Mutating a minibinder against a Verrucomicrobiota HMA domain protein

The site on this HMA domain-containing protein from a Verrucomicrobiota bacterium posed a mixed chemical problem. Acidic loops, small polar strand residues, an aromatic ring and a hydrophobic tail lay close together, so a binder had to cover nonpolar surface while satisfying charges and backbone groups. All structures and binding effects described here were computed, and none was measured.

Target sequence: MDDEAKNLSGAEEYVSLSIEITKPIDPKTEKNIREAVEKADGILDDSLHLTEKTITICYDPVRLGKDEVVNLLKQAGAEFDSVQADRAPLL

Starting binder, 89 residues: SLLMAAKHLVLSVRMLYQKSPDPELRRALNKLEDIYEGIKAGRVREVKGEAFEAMKELVKVLKSIPISDYDYSMIIMYIHRFKRALEAN

Computed backbone of the complex, before any changes:
Amino acid sequence: MDDEAKNLSGAEEYVSLSIEITKPIDPKTEKNIREAVEKADGILDDSLHLTEKTITICYDPVRLGKDEVVNLLKQAGAEFDSVQADRAPLL
Amino acid sequence: SLLMAAKHLVLSVRMLYQKSPDPELRRALNKLEDIYEGIKAGRVREVKGEAFEAMKELVKVLKSIPISDYDYSMIIMYIHRFKRALEAN
Repeated sequence: MDDEAKNLSGAEEYVSLSIEITKPIDPKTEKNIREAVEKADGILDDSLHLTEKTITICYDPVRLGKDEVVNLLKQAGAEFDSVQADRAPLL
Repeated sequence: SLLMAAKHLVLSVRMLYQKSPDPELRRALNKLEDIYEGIKAGRVREVKGEAFEAMKELVKVLKSIPISDYDYSMIIMYIHRFKRALEAN
């Protein structure tokens, strides 16, 4: 039953969170972000993607909520106003 | 299903390759296509270890090439779906 629920649940419907940053991320803040992400249960391994303007990260919504991901990033030192969440496309 | 998860990953990498041809990405794609064919032929246990290694190699390539946030996130999500499907089999 638990395996069936997990197989039929949203476990295969991951969420990509895209964030437009308002302040450039320095190396110390980047290190803090990577460490926080690595420790968090529900963040997909290797999903953190940093550019000059954005932070992108993927998570399992069964295990971690959008607000928890946002808080984790802000506590690590990321500065941003808005976020966009998208589910994985099905082909 | 495992076959669908493999197919989605192959298709997503193929779409990336068409936009950004790269020799290492071609190599990673070729490995995934071989793994997909093995799964399609019912040889899941035979290719499982190779599939995990191929996904590791793919991630290394994705981190070394120009790639949009969208394409990176999409492929990472398909990698995790495929890993999960493999672990269930």

The binder's fourth helix supplied most of the starting interface, helped by the first and third. In each step, mutations were made together on the template, the best design so far, and compared with it.

Step 1 combined K63->N and M77->L, and predicted binding was weaker. In the third helix, K63 had formed a salt bridge with target D46, which the shorter, neutral asparagine lost. In the fourth, leucine kept methionine's packing on target Y14 and A88 but traded S16 and C58 for L44 and L91. The template stayed.

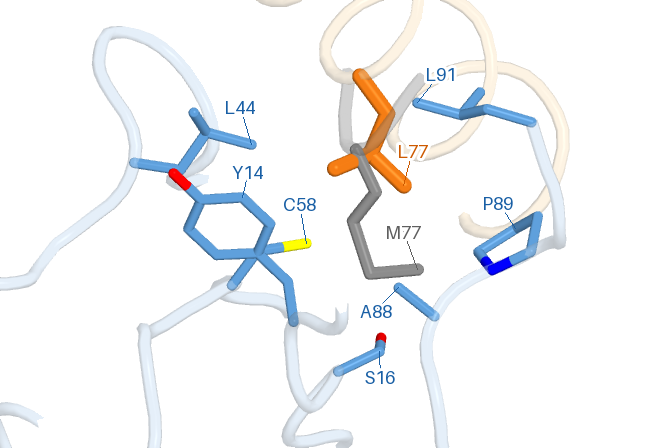
M77->L near target Y14, C58 and A88, with the old side chain gray, the new one orange and target residues blue. Only one of the repeated predictions is pictured each time, with dashes for its possible hydrogen bonds; the text goes by what most predictions agree on, which may be fewer bonds.

With S73->D and Y78->P in step 2, the modelled interaction became much weaker. No reliable pose emerged, and the pair was dropped. S73 had hydrogen-bonded to target S16, while Y78 had bonded to the backbone of target P89 and rested on L91. Proline may have disrupted the helix, and aspartate may have suited this acidic target poorly.

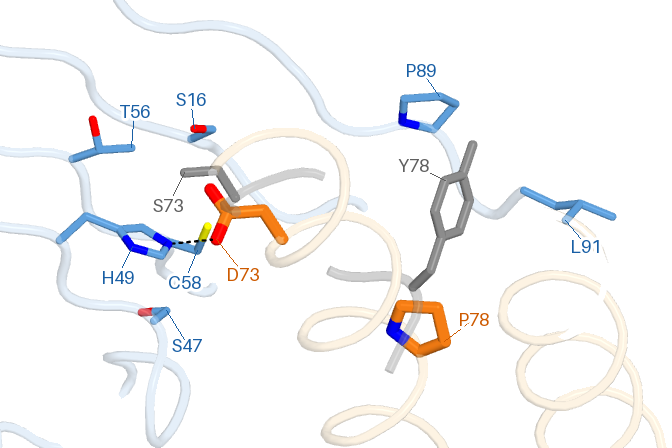
S73->D and Y78->P with target S16, P89 and L91.

L11->Y and H80->Y, in step 3, were expected to hurt considerably and were not kept. Tyrosine at 80 retained histidine's contacts with target Y14, L44 and D45, even adding a hydrogen bond to D45. However, target L91 lost its packing against both position 11, in the binder's first helix, and binder Y78. Uncovering that leucine may have outweighed the new bond.

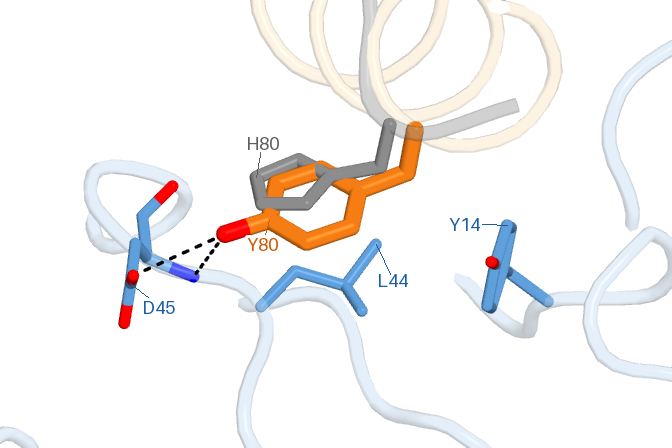
H80->Y beside target Y14, L44 and D45.

Step 4 paired R81->E with R84->I and weakened predicted binding. R81 had lain against target Y14, and R84 had formed a salt bridge with target D60. Neither replacement held a steady contact. Removing two positive charges and adding a negative one plausibly cost attraction to the acidic surface, and the template stood.

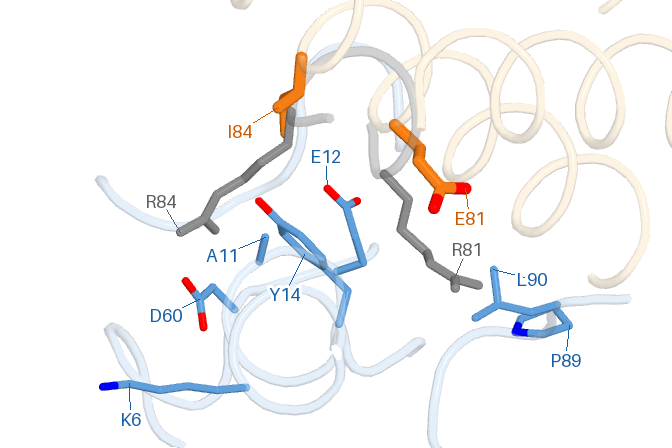
R81->E and R84->I near target E12, Y14 and D60.

Y70->P, Y78->N and H80->Q made the modelled interaction far weaker in step 5. Y70 had only grazed target P89, whereas Y78 had held the tail and H80 had bonded to the backbone of target D45. Without a dependable pose the cause remained uncertain, though proline could have distorted the fourth helix. None was retained.

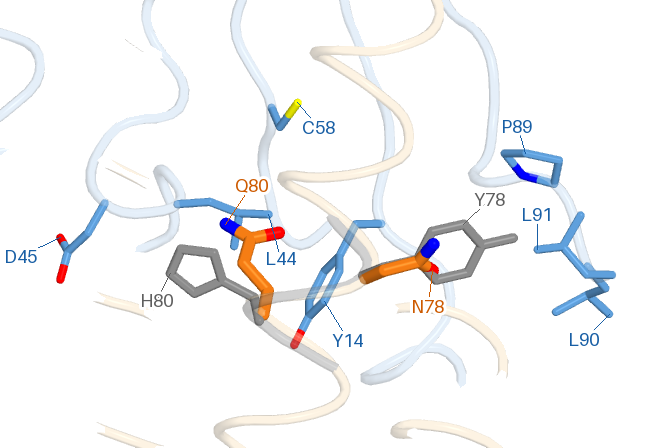
H80->Q and Y78->N, overlaid on the earlier pose, with target Y14, D45 and P89.

In step 6, M77->I and Y78->N gave stronger predicted binding. Isoleucine kept the packing on target Y14, C58 and A88 but left S16. Asparagine gave up tyrosine's hold on the tail, and binder R84 lost its salt bridge. These losses did not explain the gain, but they showed that those contacts were dispensable here. This became the template.

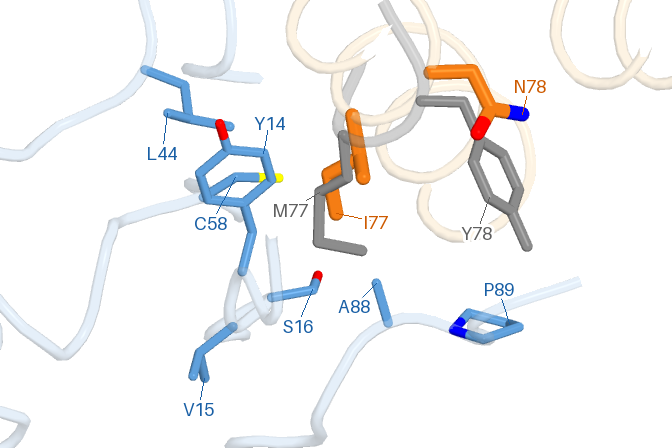
M77->I and Y78->N with target Y14, C58, A88 and P89.

Step 7, D69->N with I77->L, was expected to hurt. Near the start of the fourth helix, asparagine preserved aspartate's hydrogen bonds to target H49 and T54 and added one to T56. Leucine kept target Y14 but exchanged C58 and A88 for L90, and binder H80 lost its hold on target D45. That rearrangement may have cost more than the extra bond returned. The template was unchanged.

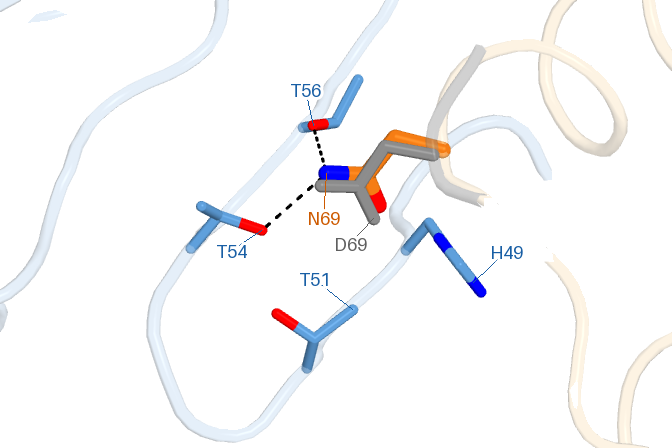
D69->N among target H49, T54 and T56.

After H8->E, D69->W and R81->M in step 8, predicted binding was much weaker. No credible pose was found, and the set was discarded. Binder H8 had only brushed the tail, but D69 had bonded to target H49 and T54, and R81 to the backbone of target E12. Tryptophan may have crowded its polar site, while methionine lacked arginine's hydrogen-bond donors.

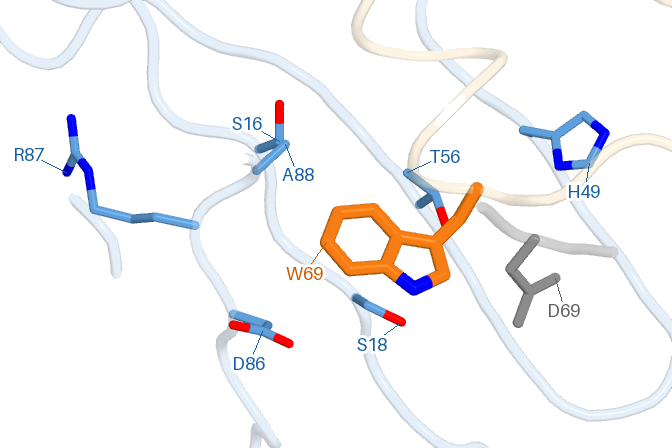
D69->W near target S16, H49 and T56.

Step 9 introduced A5->R, H8->N and D69->S, and the modelled interaction grew stronger. Where alanine had made no lasting contact, R5 reached from the first helix to form a salt bridge with target E12 and a hydrogen bond to the L90 backbone. N8 remained peripheral. S69 lost target T54 but kept H49 and T56. The new bridge and reduced negative charge were plausible contributors, though neither was isolated. All three mutations entered the template.

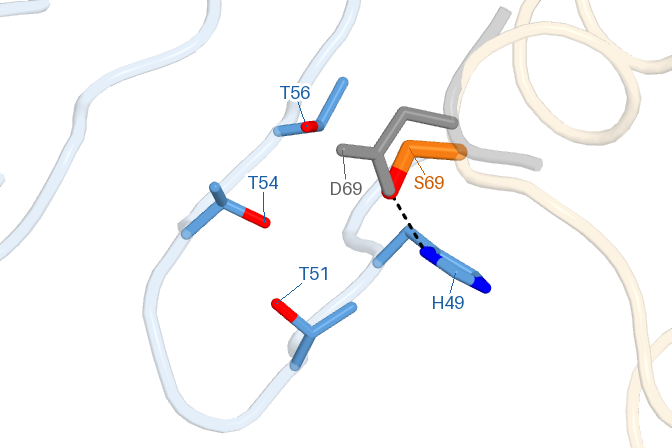
D69->S beside target H49, T54 and T56.

N8->D, Y72->M and R84->K weakened predicted binding sharply in step 10. Binder Y72 had spanned target D46, S47 and H49 and bonded to the D46 backbone; methionine, with no hydroxyl, kept only H49. D8 packed on target L91 and K84 stayed marginal, but binder R5 and R81 both lost target E12. The variant was set aside.

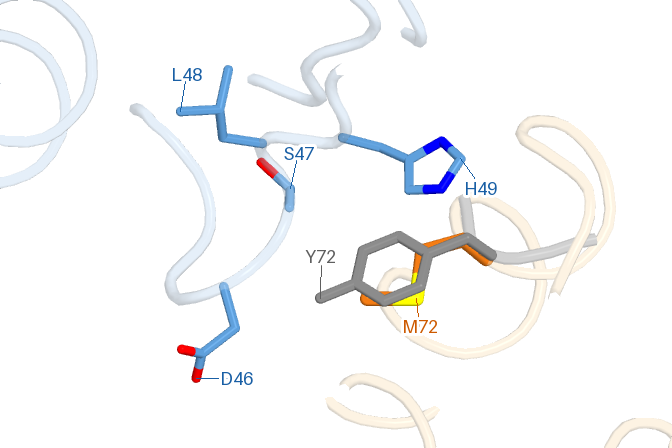
Y72->M along target D46, S47 and H49.

For K63->F, S69->A and I77->V in step 11, the modelled interaction was far weaker. Phenylalanine could not replace the salt bridge to target D46, alanine lost the hydrogen bond to H49, and valine kept only Y14. Binder H80 also let go of target D45. Added packing on the tail apparently did not make up for these polar losses, and the template remained.

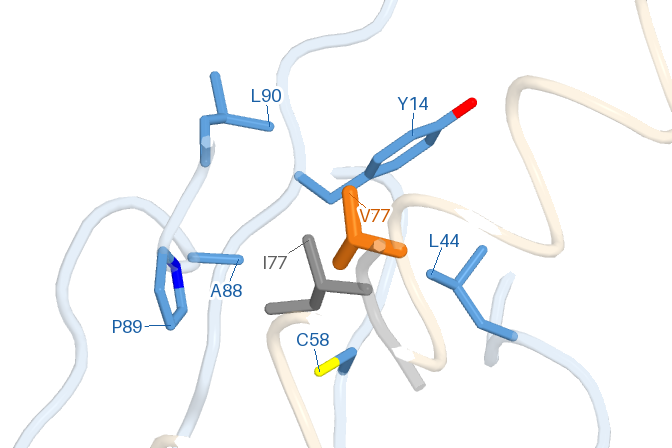
I77->V with target Y14, C58 and A88.

Step 12 brought R81->Y and R84->S, which were expected to hurt greatly. R81 had linked the backbones of target E12, A88 and P89, a task suited to arginine's several donors. Tyrosine still packed on target Y14 but bonded to the G10 and A11 backbones instead. Serine lost R84's faint contacts, and binder R5 lost its salt bridge. Neither mutation was kept.

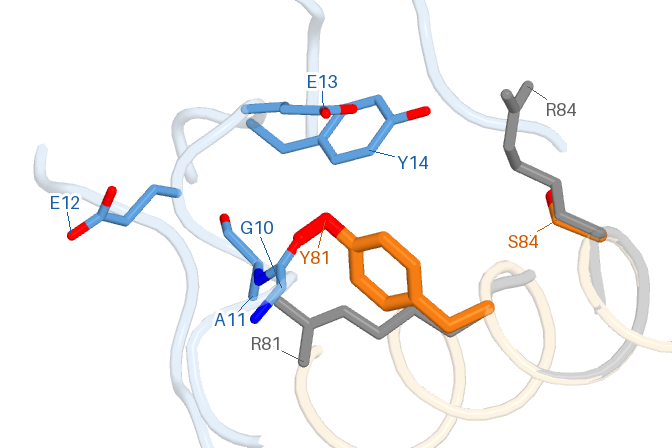
R81->Y and R84->S near target G10, A11, E12 and Y14, with the old binder overlaid on the new pose.

With R5->L, I77->Y and R81->N in step 13, predicted binding was again much weaker. Neither arginine's replacement engaged the target, and the bulky Y77 left target Y14 and C58 for E12, keeping A88. The pose shifted, and binder K63 lost its salt bridge. Both lost charge and crowding may have contributed. The template carried on.

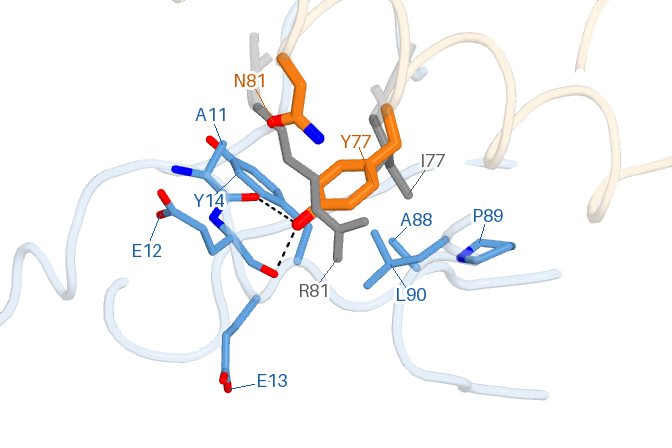
I77->Y and R81->N with target E12, Y14 and A88.

Y72->K, H80->R and R81->F left the modelled interaction far weaker in step 14. The binder found no convincing placement, so the set was dropped. All three original residues had combined packing with hydrogen bonds to target backbone, at D46, D45 and E12 respectively. Positive charge at 72 and 80 apparently could not stand in for that fit.

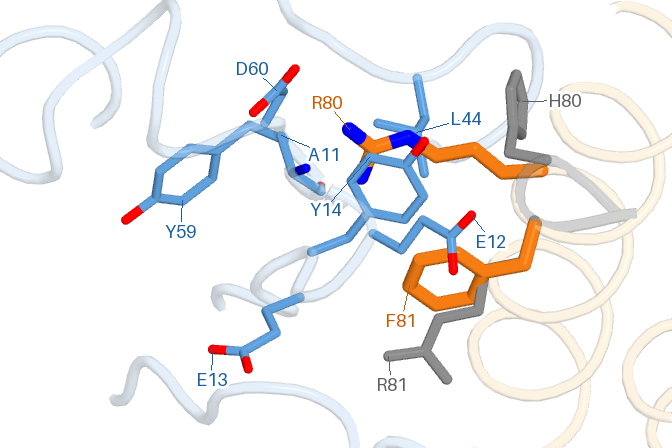
H80->R and R81->F, overlaid on the earlier pose, near target E12, Y14 and L44.

In step 15, S73->R and H80->Y were expected to hurt badly. No trustworthy pose resulted, and neither was adopted. Binder S73 had sat lightly against target S16, T56 and C58, where arginine may have lacked room. Tyrosine may likewise have fitted less well than histidine among target Y14, L44 and D45.

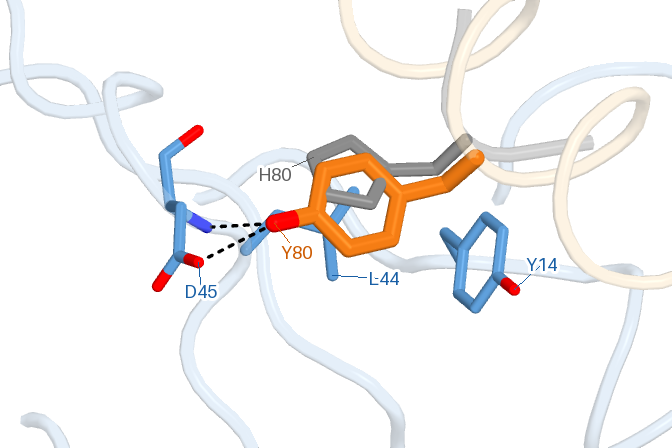
H80->Y with target Y14, L44 and D45.

Step 16 joined Y72->S with R84->L, and predicted binding was much weaker. Serine touched only target H49, its hydroxyl presumably too close to the helix to reach the D46 backbone. Leucine brushed target E12 and Y14 much as arginine had, so the missing tyrosine seemed the likelier cause. The template stayed.

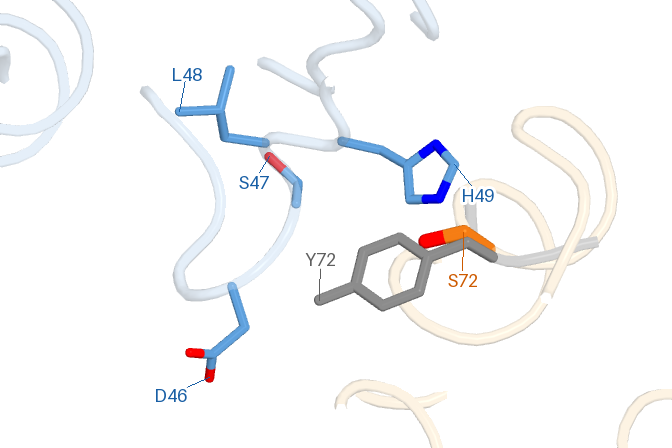
Y72->S beside target D46, S47 and H49.

K7->E and I77->A strengthened the modelled interaction in step 17. Position 7, in the first helix, had no steady target contact before or after. Alanine gave up isoleucine's packing and only skimmed target Y14, L44 and A88. Meanwhile, binder L11 and M15 settled on target L91, and the backbone of binder I67 bonded to target H49. The binder may have seated differently, although size alone was no explanation, given the result with valine. Both mutations were kept.

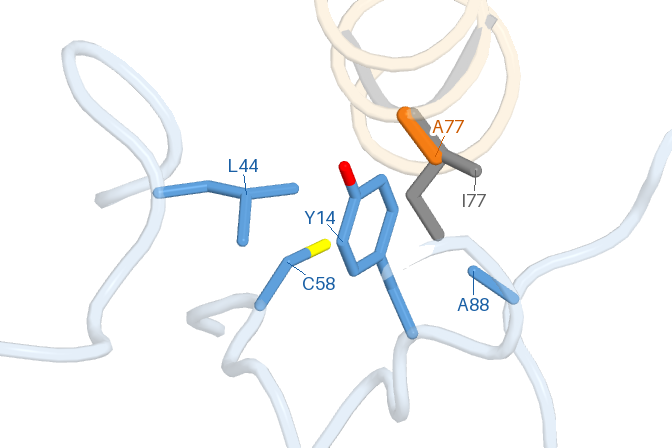
I77->A near target Y14, L44, C58 and A88.

That design was the best overall, carrying A5->R, K7->E, H8->N, D69->S, I77->A and Y78->N. Its predicted binding was far stronger than the starting binder's, and its interface was modelled with confidence.

Final sequence: SLLMRAENLVLSVRMLYQKSPDPELRRALNKLEDIYEGIKAGRVREVKGEAFEAMKELVKVLKSIPISSYDYSMIIANIHRFKRALEAN

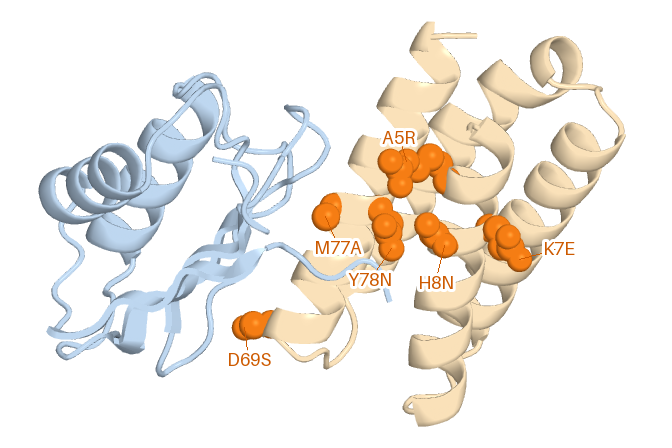
The final complex, with the target pale blue, the binder pale orange and side chains differing from the start as orange spheres.

The predictions favored side chains that both packed and hydrogen-bonded to target backbone: binder Y72 at target D46, H80 at D45, and R81 between E12 and the tail. Every variant replacing one of these fared worse, although always alongside other mutations. They also favored positive residues at binder positions 5 and 63, opposite target E12 and D46, serines at 69 and 73 by target H49 and S16, and nonpolar L11, M15 and M74 against the tail. Position 77 accepted isoleucine or alanine in the designs kept, but followed no simple size rule. The predictions argued against proline in the fourth helix, bulky residues at 69, 73 or 77, and giving up those salt bridges and backbone bonds for extra packing elsewhere.